# Ranking antibody Fv variants against a Basidiomycota TUDOR domain protein

The target was the hypervirulence associated protein TUDOR domain-containing protein from Basidiomycota.

Target sequence: MPTDPQDLQKGDEVSWKWGAGHPKGEVKDVVEDKATITTKRGSEVTRDGSEEDPAVIVKTQNGSDGIKYAHELDGVNPSK

Starting Fv, numbered sequentially along the heavy (H:) and light (L:) chains: VH: QVQLQESGPGLVKPSQTLSLTCSFSGFSLNSSNRAIGWIRQPSGKGLEWLAYIHWNDNKNYNPSLKSRLTISKDTSKNQVSLKITSVTAADTAVYFCARVRDNIFKYWGQGTLVTVSS VL: DIQMTQSTSSLSASVGDRVTITCRASQRIGDNVAWYQQKPGKAVKLLIYYADLMHSGVPSRFSGSGSGTDYTLTISSLQQEDFATYFCQQSKTNTPTFGQGTKLEIK

Backbone model:
Amino acid sequence: MPTDPQDLQKGDEVSWKWGAGHPKGEVKDVVEDKATITTKRGSEVTRDGSEEDPAVIVKTQNGSDGIKYAHELDGVNPSK
Amino acid sequence: QVQLQESGPGLVKPSQTLSLTCSFSGFSLNSSNRAIGWIRQPSGKGLEWLAYIHWNDNKNYNPSLKSRLTISKDTSKNQVSLKITSVTAADTAVYFCARVRDNIFKYWGQGTLVTVSS
Amino acid sequence: DIQMTQSTSSLSASVGDRVTITCRASQRIGDNVAWYQQKPGKAVKLLIYYADLMHSGVPSRFSGSGSGTDYTLTISSLQQEDFATYFCQQSKTNTPTFGQGTKLEIK
Repeated sequence: MPTDPQDLQKGDEVSWKWGAGHPKGEVKDVVEDKATITTKRGSEVTRDGSEEDPAVIVKTQNGSDGIKYAHELDGVNPSK
Repeated sequence: QVQLQESGPGLVKPSQTLSLTCSFSGFSLNSSNRAIGWIRQPSGKGLEWLAYIHWNDNKNYNPSLKSRLTISKDTSKNQVSLKITSVTAADTAVYFCARVRDNIFKYWGQGTLVTVSS
Repeated sequence: DIQMTQSTSSLSASVGDRVTITCRASQRIGDNVAWYQQKPGKAVKLLIYYADLMHSGVPSRFSGSGSGTDYTLTISSLQQEDFATYFCQQSKTNTPTFGQGTKLEIK
């Protein structure tokens, strides 16, 4: 995880821990406020982001939306 | 919490320079990927973007107005200023500042009315 | 310059209706569209950005869709507080442009 989550940009590839794996996603936005996404099944998932630990909206490899706090990310591959 | 507030002269005579200030709180313009933008709206009309100033002092101006616009910042005061020279009645509008990321105006001030009249 | 066109300047509907507002870009902009609400005498609010992402605090009855050049904002069940003017905006370039606005009037 880079030390400054504000450097994350749309298009960056990030990863996080889930069970025994490290799924990946592409950053859609970095939100320093309450952020909500709708899952494929129509459920809402919310994260209450802050400047120090923003909510990061991702598009997973399956094309669905996900949302993680910046501190939950363990890898970043910048797009640029 | 993010807040932005515009201040301006209220009334300006034609040919003079209009000066506007955006004061903001709840964030700093020193962090990467942040910008302040100015947008105006004449009475009963749509929204027209005027300028951006970015955290790294990079600037973008509306091409149709570029020769008359100057944007600047004072990050120590959390303020951004916009000047519009040689104003006419066409510059009468409500002026908004907004916090911007990736060309999206995420948080807006309440707006300040500026009237250009003899 | 990328022009954004909202072909409907005003629209009337009743509380509870499903309302769709459309916007067309003069060239392909991908998901780079945002939607804003402006109520009389109030500040402009961001509703939707990147075509379908909901901004913080926006009621879930608002949704966005579209790609390429054609985009829509949908209000699934219109409420009394939703009468306002709605603007689309392209966010693809550093010279953002807005649609002309669609005024939503409630019967």

All structures and binding effects here were computed, not measured.

## Mutant 1: H:S31R

Predicted binding with H:S31R improved greatly. In CDR-H1, H:Ser31 had simply rested against target Gln6. The arginine formed salt bridges with target Asp4, Glu51 and Glu52, and also lay against Glu51 and hydrogen-bonded to its backbone. Its length and positive charge probably let it engage an acidic cluster that serine could not. The replacement was carried forward.

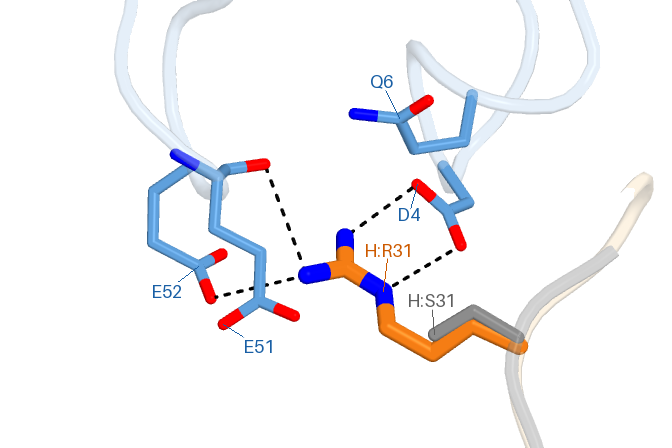
H:S31R near target Asp4, Gln6, Glu51 and Glu52, with the old side chain gray, the new one orange and target residues blue. Each close-up shows one of several predicted models, with close polar atoms joined by dashes; the text counts only contacts that most of the models share.

## Mutant 2: L:Y49R

Bearing L:Y49R, the binder was predicted to bind far less strongly than the best design so far. The framework residue L:Tyr49 had leaned on target Asp29 and hydrogen-bonded to it. Arginine might seem a natural partner for aspartate, but it gave no reliable pose, so I can only infer that the ring and hydroxyl fitted in a way charge could not replace.

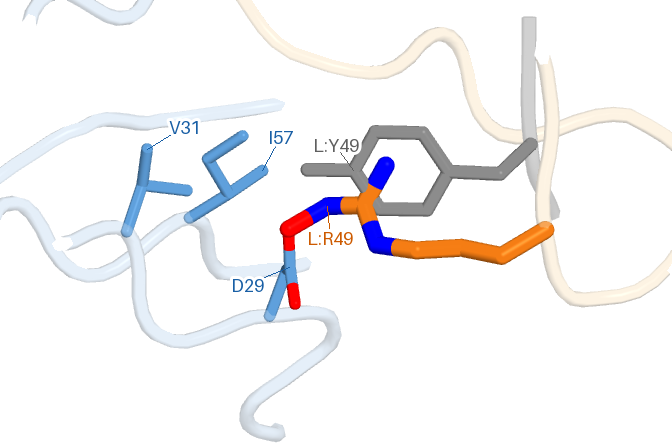
L:Y49R with target Asp29, Val31 and Ile57.

## Mutant 3: H:R31Q

Under H:R31Q, the modelled interface became much weaker. No trustworthy pose emerged, leaving no new contacts to inspect. Glutamine is fairly long and polar but uncharged, so losing the salt bridges to target Asp4, Glu51 and Glu52 was the likely cause.

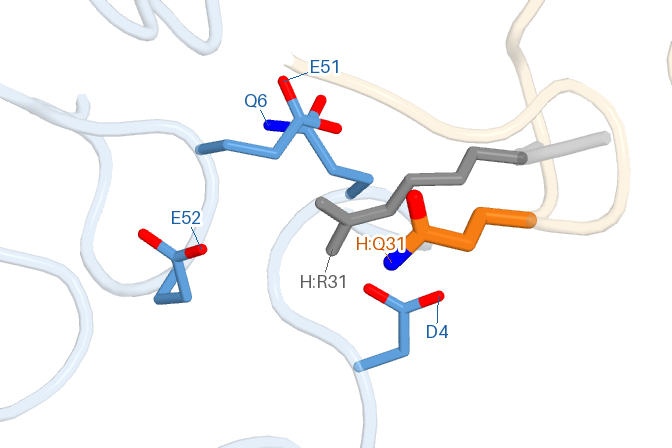
H:R31Q with target Asp4, Gln6, Glu51 and Glu52.

## Mutant 4: H:N33F

My read on the prediction for H:N33F was a loss in affinity. In CDR-H1, H:Asn33 had hydrogen-bonded to the backbone of target Gln6. Phenylalanine sat against target Asp7 and Gln9 instead, while H:Arg101 lost its salt bridge to target Asp29 and its contact with Val30. A nonpolar ring on a polar surface seemed a poor trade for those interactions.

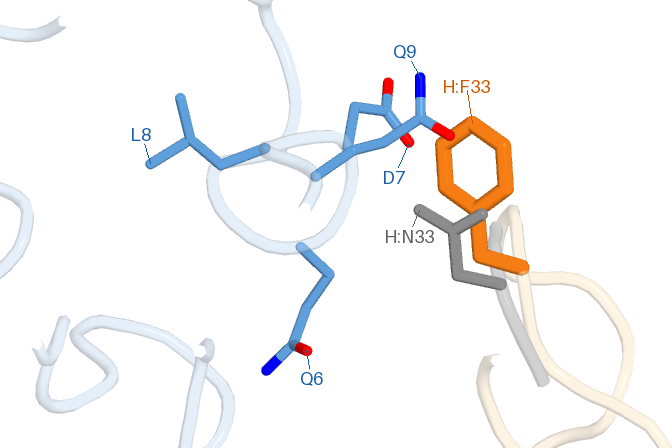
H:N33F with target Gln6, Asp7, Leu8 and Gln9.

## Mutant 5: L:S56E

L:S56E went down as a large predicted regression from the best design so far. In CDR-L2, L:Ser56 had hydrogen-bonded to target Asp33 and the backbone of Lys34. Glutamate still touched both but lost those bonds and put a negative charge beside Asp33, probably causing repulsion. Elsewhere, H:Arg31 lost its bridge to target Glu52, and L:Leu53 came away from target Lys28.

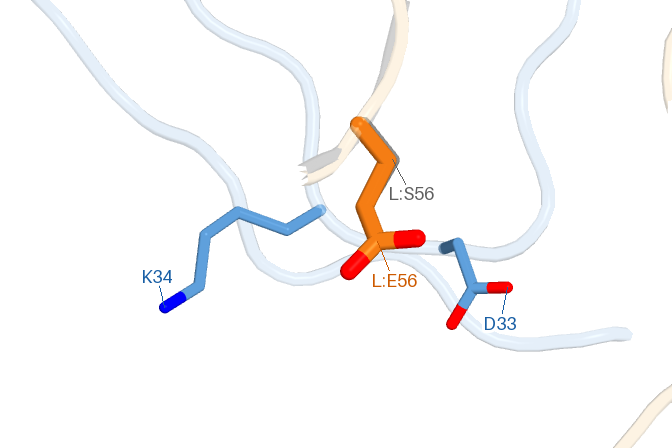
L:S56E with target Asp33 and Lys34.

## Mutant 6: H:K106R

Computed binding with H:K106R improved. Both lysine and arginine at this CDR-H3 position formed a salt bridge with target Asp29, and H:Arg101 actually lost its own bridge to that residue, so the contacts did not explain the gain. Arginine's flat guanidinium group may have met the carboxylate with better geometry. The replacement joined H:S31R in the best design so far.

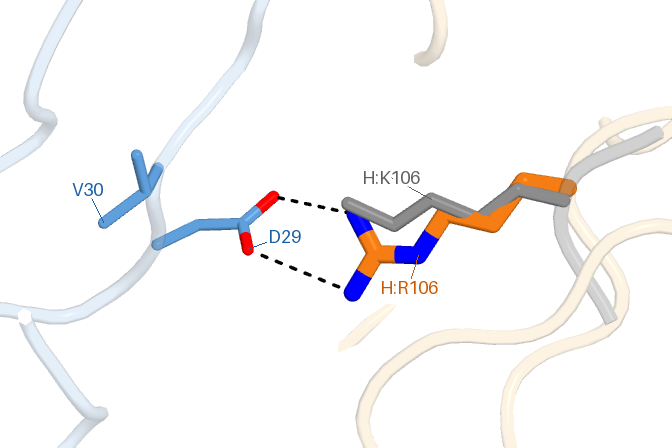
H:K106R with target Asp29 and Val30.

## Mutant 7: H:N33E

With H:N33E, the binder was expected to hold the target less strongly. The hydrogen bond to the backbone of target Gln6 disappeared, and glutamate only grazed Gln6 and Gln9. Like phenylalanine, it lacks asparagine's side-chain hydrogen-bond donor, which could account for both results.

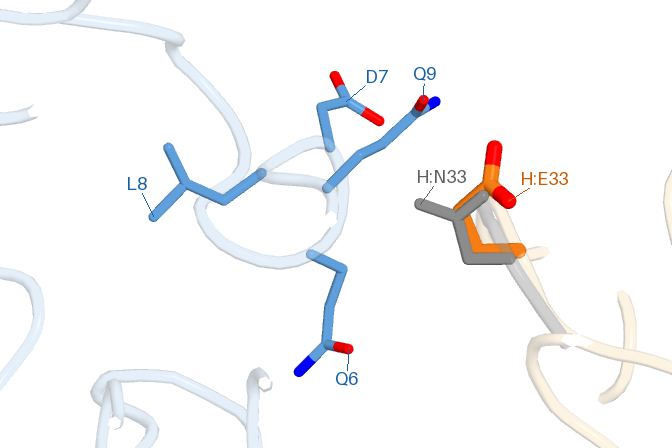
H:N33E with target Gln6, Asp7, Leu8 and Gln9.

## Mutant 8: H:R101I

Under H:R101I, the predicted interface weakened sharply. In CDR-H3, H:Arg101 had hydrogen-bonded to the backbones of target Gln6 and Leu8 and to the Gln6 side chain, while lying against Val30. Isoleucine, shorter and nonpolar, found no lasting contact.

CDR-H1 changed too: H:Arg31, H:Ser32 and H:Asn33 lost their bonds to target Asp4, Asp7 and Gln6, respectively. New contacts from H:Ser28 to target Glu51 and from H:Arg31 to target Gln6 evidently did not compensate. H:Arg101 may therefore have helped seat the neighbouring loop.

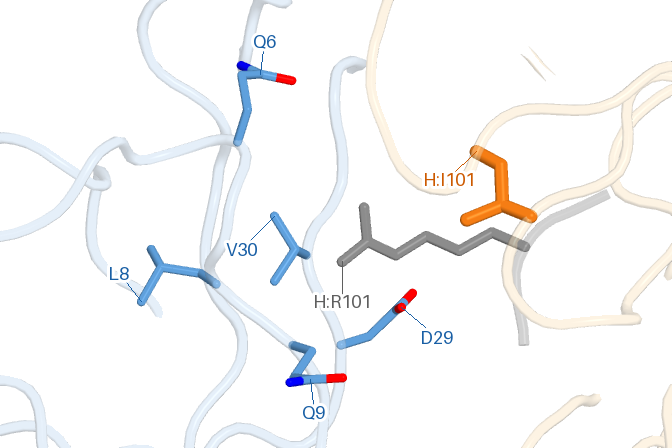
H:R101I with target Gln6, Leu8, Gln9, Asp29 and Val30.

## Mutant 9: H:R34N

I read H:R34N as a large loss in predicted affinity. In CDR-H1, H:Arg34 had formed salt bridges with target Glu32 and Glu51. Asparagine made no persistent contact, presumably being too short and lacking the charge. H:Arg31 also lost its bridge to target Asp4, H:Ser32 its bond to target Asp7, and H:Arg101 its bond to the target Gln6 backbone.

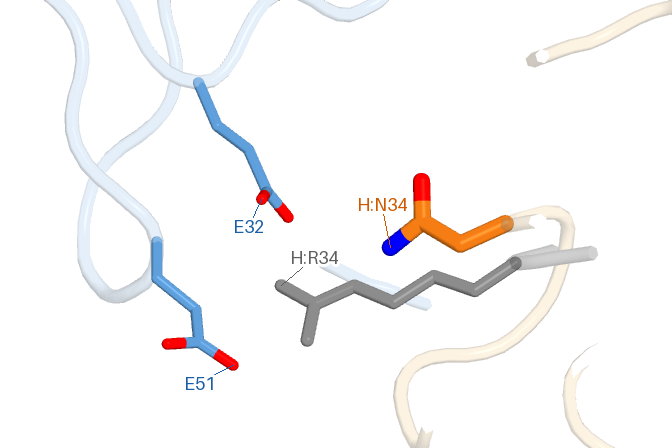
H:R34N with target Glu32 and Glu51.

## Mutant 10: H:R31T

H:R31T was a large computed step back from the best design so far. Threonine touched target Gln6 and hydrogen-bonded to Glu51, but the salt bridges to Asp4, Glu51 and Glu52 were gone. H:Ser32 gained contact with target Gln6, while L:Asp52 lost its bridge to target Lys28. A neutral hydrogen bond apparently could not stand in for charge pairing here.

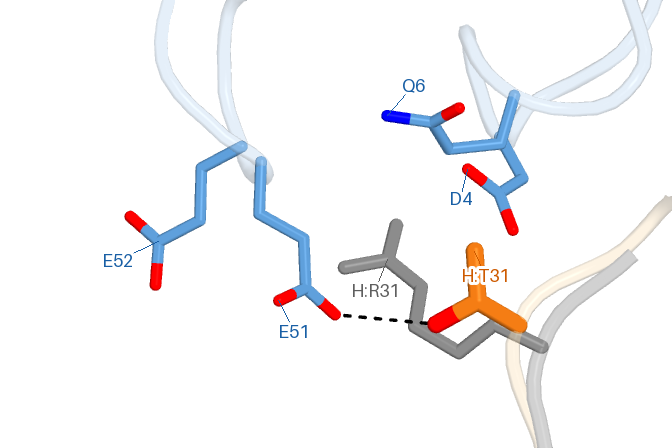
H:R31T with target Asp4, Gln6, Glu51 and Glu52.

## Mutant 11: H:R106A

Predicted binding with H:R106A worsened greatly. Alanine removed the group that had paired with target Asp29. The resulting pose was too uncertain to interpret, though the drop suggested that this salt bridge was an anchor.

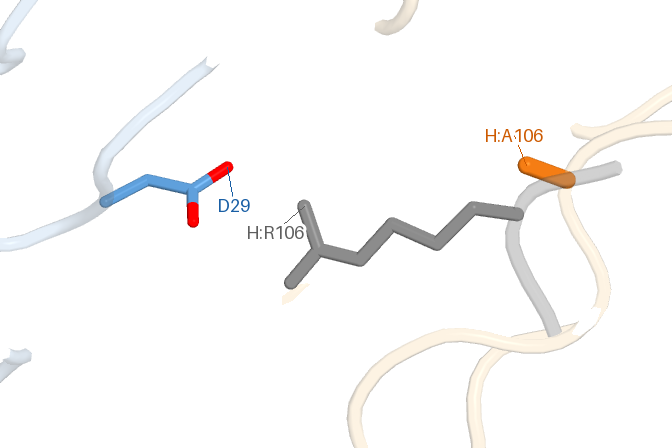
H:R106A with target Asp29.

## Mutant 12: H:R106Y

Carrying H:R106Y, the binder was modelled as binding far less strongly. Again there was no dependable pose. Tyrosine offers bulk and a hydroxyl but cannot form a salt bridge with target Asp29, so size alone was probably not what this position needed.

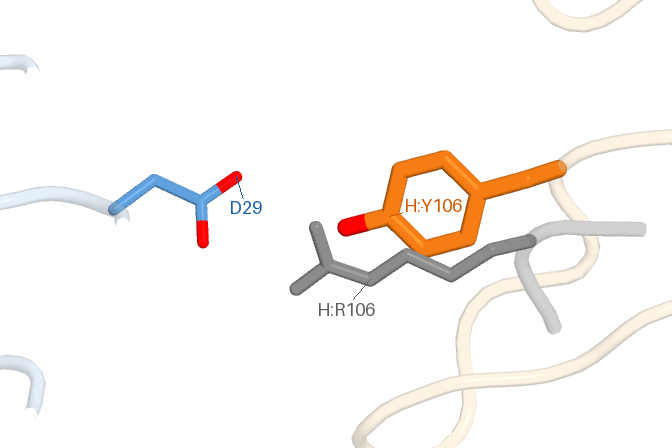
H:R106Y with target Asp29.

## Mutant 13: H:S32K

Under H:S32K, the computed interface became stronger. In CDR-H1, H:Ser32 had hydrogen-bonded to target Asp7. Lysine turned that into a salt bridge, settled against target Gln6 and bonded to it through its own backbone.

Next door, H:Arg31 traded its bridges to target Asp4 and Glu52 for pairing with Glu32 and contact with Gln6, while H:Arg101 lost its bond to the target Gln6 backbone. The new interactions apparently outweighed those losses. The replacement was kept alongside H:S31R/H:K106R.

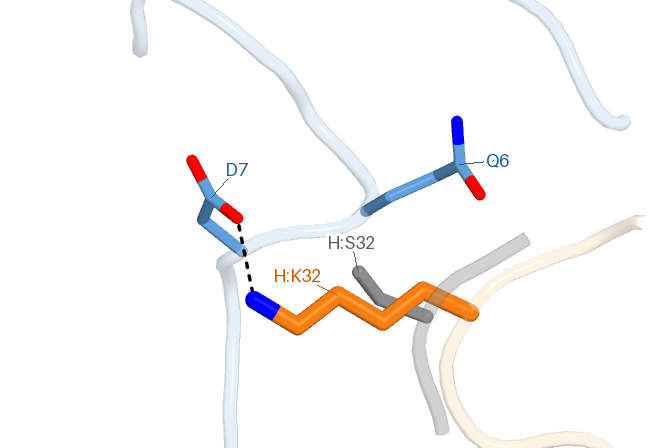
H:S32K with target Gln6 and Asp7.

## Mutant 14: H:R31K

My read on H:R31K was a drop in modelled affinity. Lysine stayed against target Glu51 and kept that salt bridge, but lacked arginine's bridge to Glu32, its bond to the Glu51 backbone and its contact with Gln6. H:Lys32 also lost its backbone bond to target Gln6, although H:Arg101 gained contact with target Val30. Charge alone seemed insufficient, perhaps because arginine's forked tip can serve several partners at once.

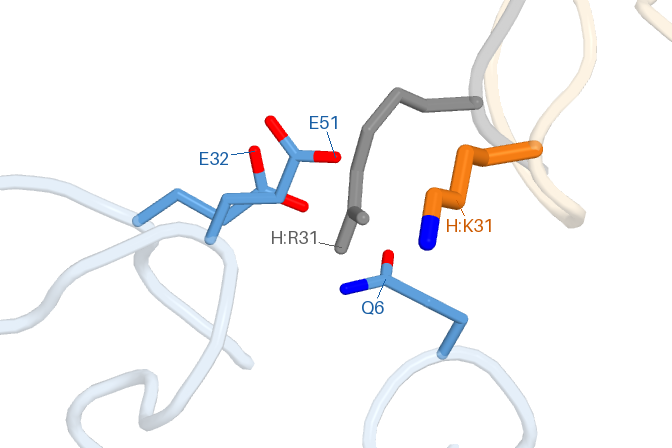
H:R31K with target Gln6, Glu32 and Glu51.

## Mutant 15: H:R106N

H:R106N registered as a severe predicted regression from the best design so far. No convincing pose was available to examine. With small, aromatic and now amide side chains all faring poorly, a need for positive charge opposite target Asp29 was the simplest inference.

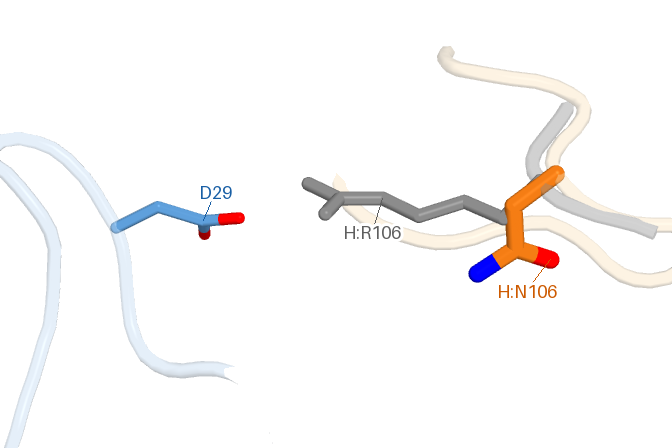
H:R106N with target Asp29.

## Mutant 16: H:R31Q

Expected binding with H:R31Q, this time in the H:S32K/H:K106R background, worsened. Glutamine still touched target Gln6 and Glu51 but could not form the salt bridges to Glu32 and Glu51, the likely source of the loss. Hydrogen bonds from H:Lys32, H:Arg101 and L:Ser56 to target Gln6, Leu8 and Lys34, respectively, also went, while H:Arg99 gained a bridge to target Asp33 and H:Arg101 touched target Val30.

The penalty was milder than in mutant 3. The replacements kept since then may have cushioned it, though neither was isolated in this comparison.

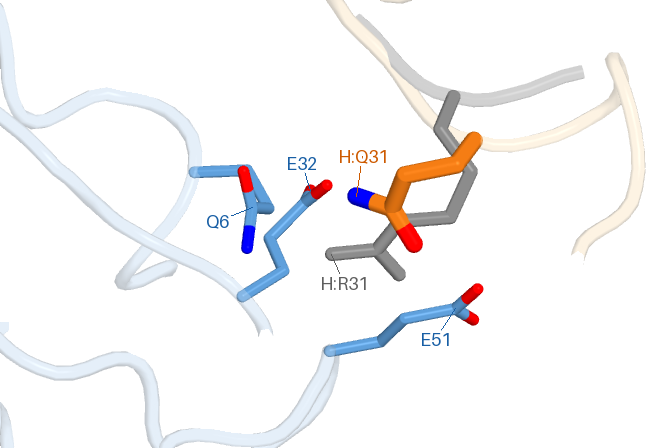
H:R31Q with target Gln6, Glu32 and Glu51.

## Mutant 17: H:R31A

Bearing H:R31A, the binder was predicted to bind less strongly. Alanine merely rested against target Glu51, without arginine's salt bridges or hydrogen bond. H:Lys32 lost its backbone bond to target Gln6 but gained a bridge to Asp4, and H:Arg101 exchanged its bond to the target Leu8 backbone for contacts with Gln6 and Val30. These shifts may have partly offset the missing arginine.

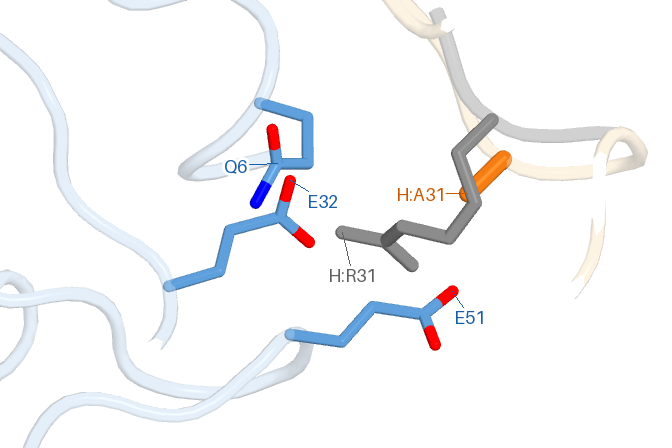
H:R31A with target Gln6, Glu32 and Glu51.

## The highest-ranked design

The overall best was mutant 13, carrying H:S31R/H:S32K/H:K106R. Its predicted binding was far better than the starting design's, and its interface was modelled with confidence.

Final sequence: VH: QVQLQESGPGLVKPSQTLSLTCSFSGFSLNRKNRAIGWIRQPSGKGLEWLAYIHWNDNKNYNPSLKSRLTISKDTSKNQVSLKITSVTAADTAVYFCARVRDNIFRYWGQGTLVTVSS VL: DIQMTQSTSSLSASVGDRVTITCRASQRIGDNVAWYQQKPGKAVKLLIYYADLMHSGVPSRFSGSGSGTDYTLTISSLQQEDFATYFCQQSKTNTPTFGQGTKLEIK

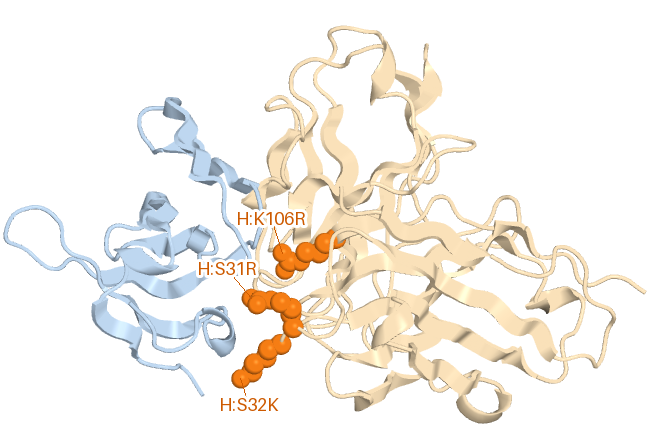
The whole final complex, with the target pale blue, the binder pale orange and the side chains that differ from the start as orange spheres.

## What this target wants from a binder

The predictions favored long, positive heavy-chain side chains facing the target's acidic residues: H:Arg31 and H:Arg34 at Glu32 and Glu51, H:Lys32 at Asp7, and H:Arg106 at Asp29. Arginine outranked lysine at both H:31 and H:106, the positions where they were compared.

They also favored keeping well-placed hydrogen-bond donors. H:Asn33, H:Arg101 and the small L:Ser56 bonded to the target backbone at Gln6, Leu8 and Lys34, respectively, and the aromatic L:Tyr49 bonded to target Asp29. Other final contacts went untested, including H:Arg99 with target Glu32, the acidic L:Asp31 and L:Asp52 with target Lys10 and Lys28, and the packing of L:Tyr50 and L:Leu53 around target Lys28.

The predictions disfavored neutral replacements for the tested arginines, glutamate at H:33 or L:56, and nonpolar side chains in place of the donors at H:33 and H:101. Added positive charge also had to suit its site, since arginine in place of L:Tyr49 ranked far lower even with a target aspartate close by.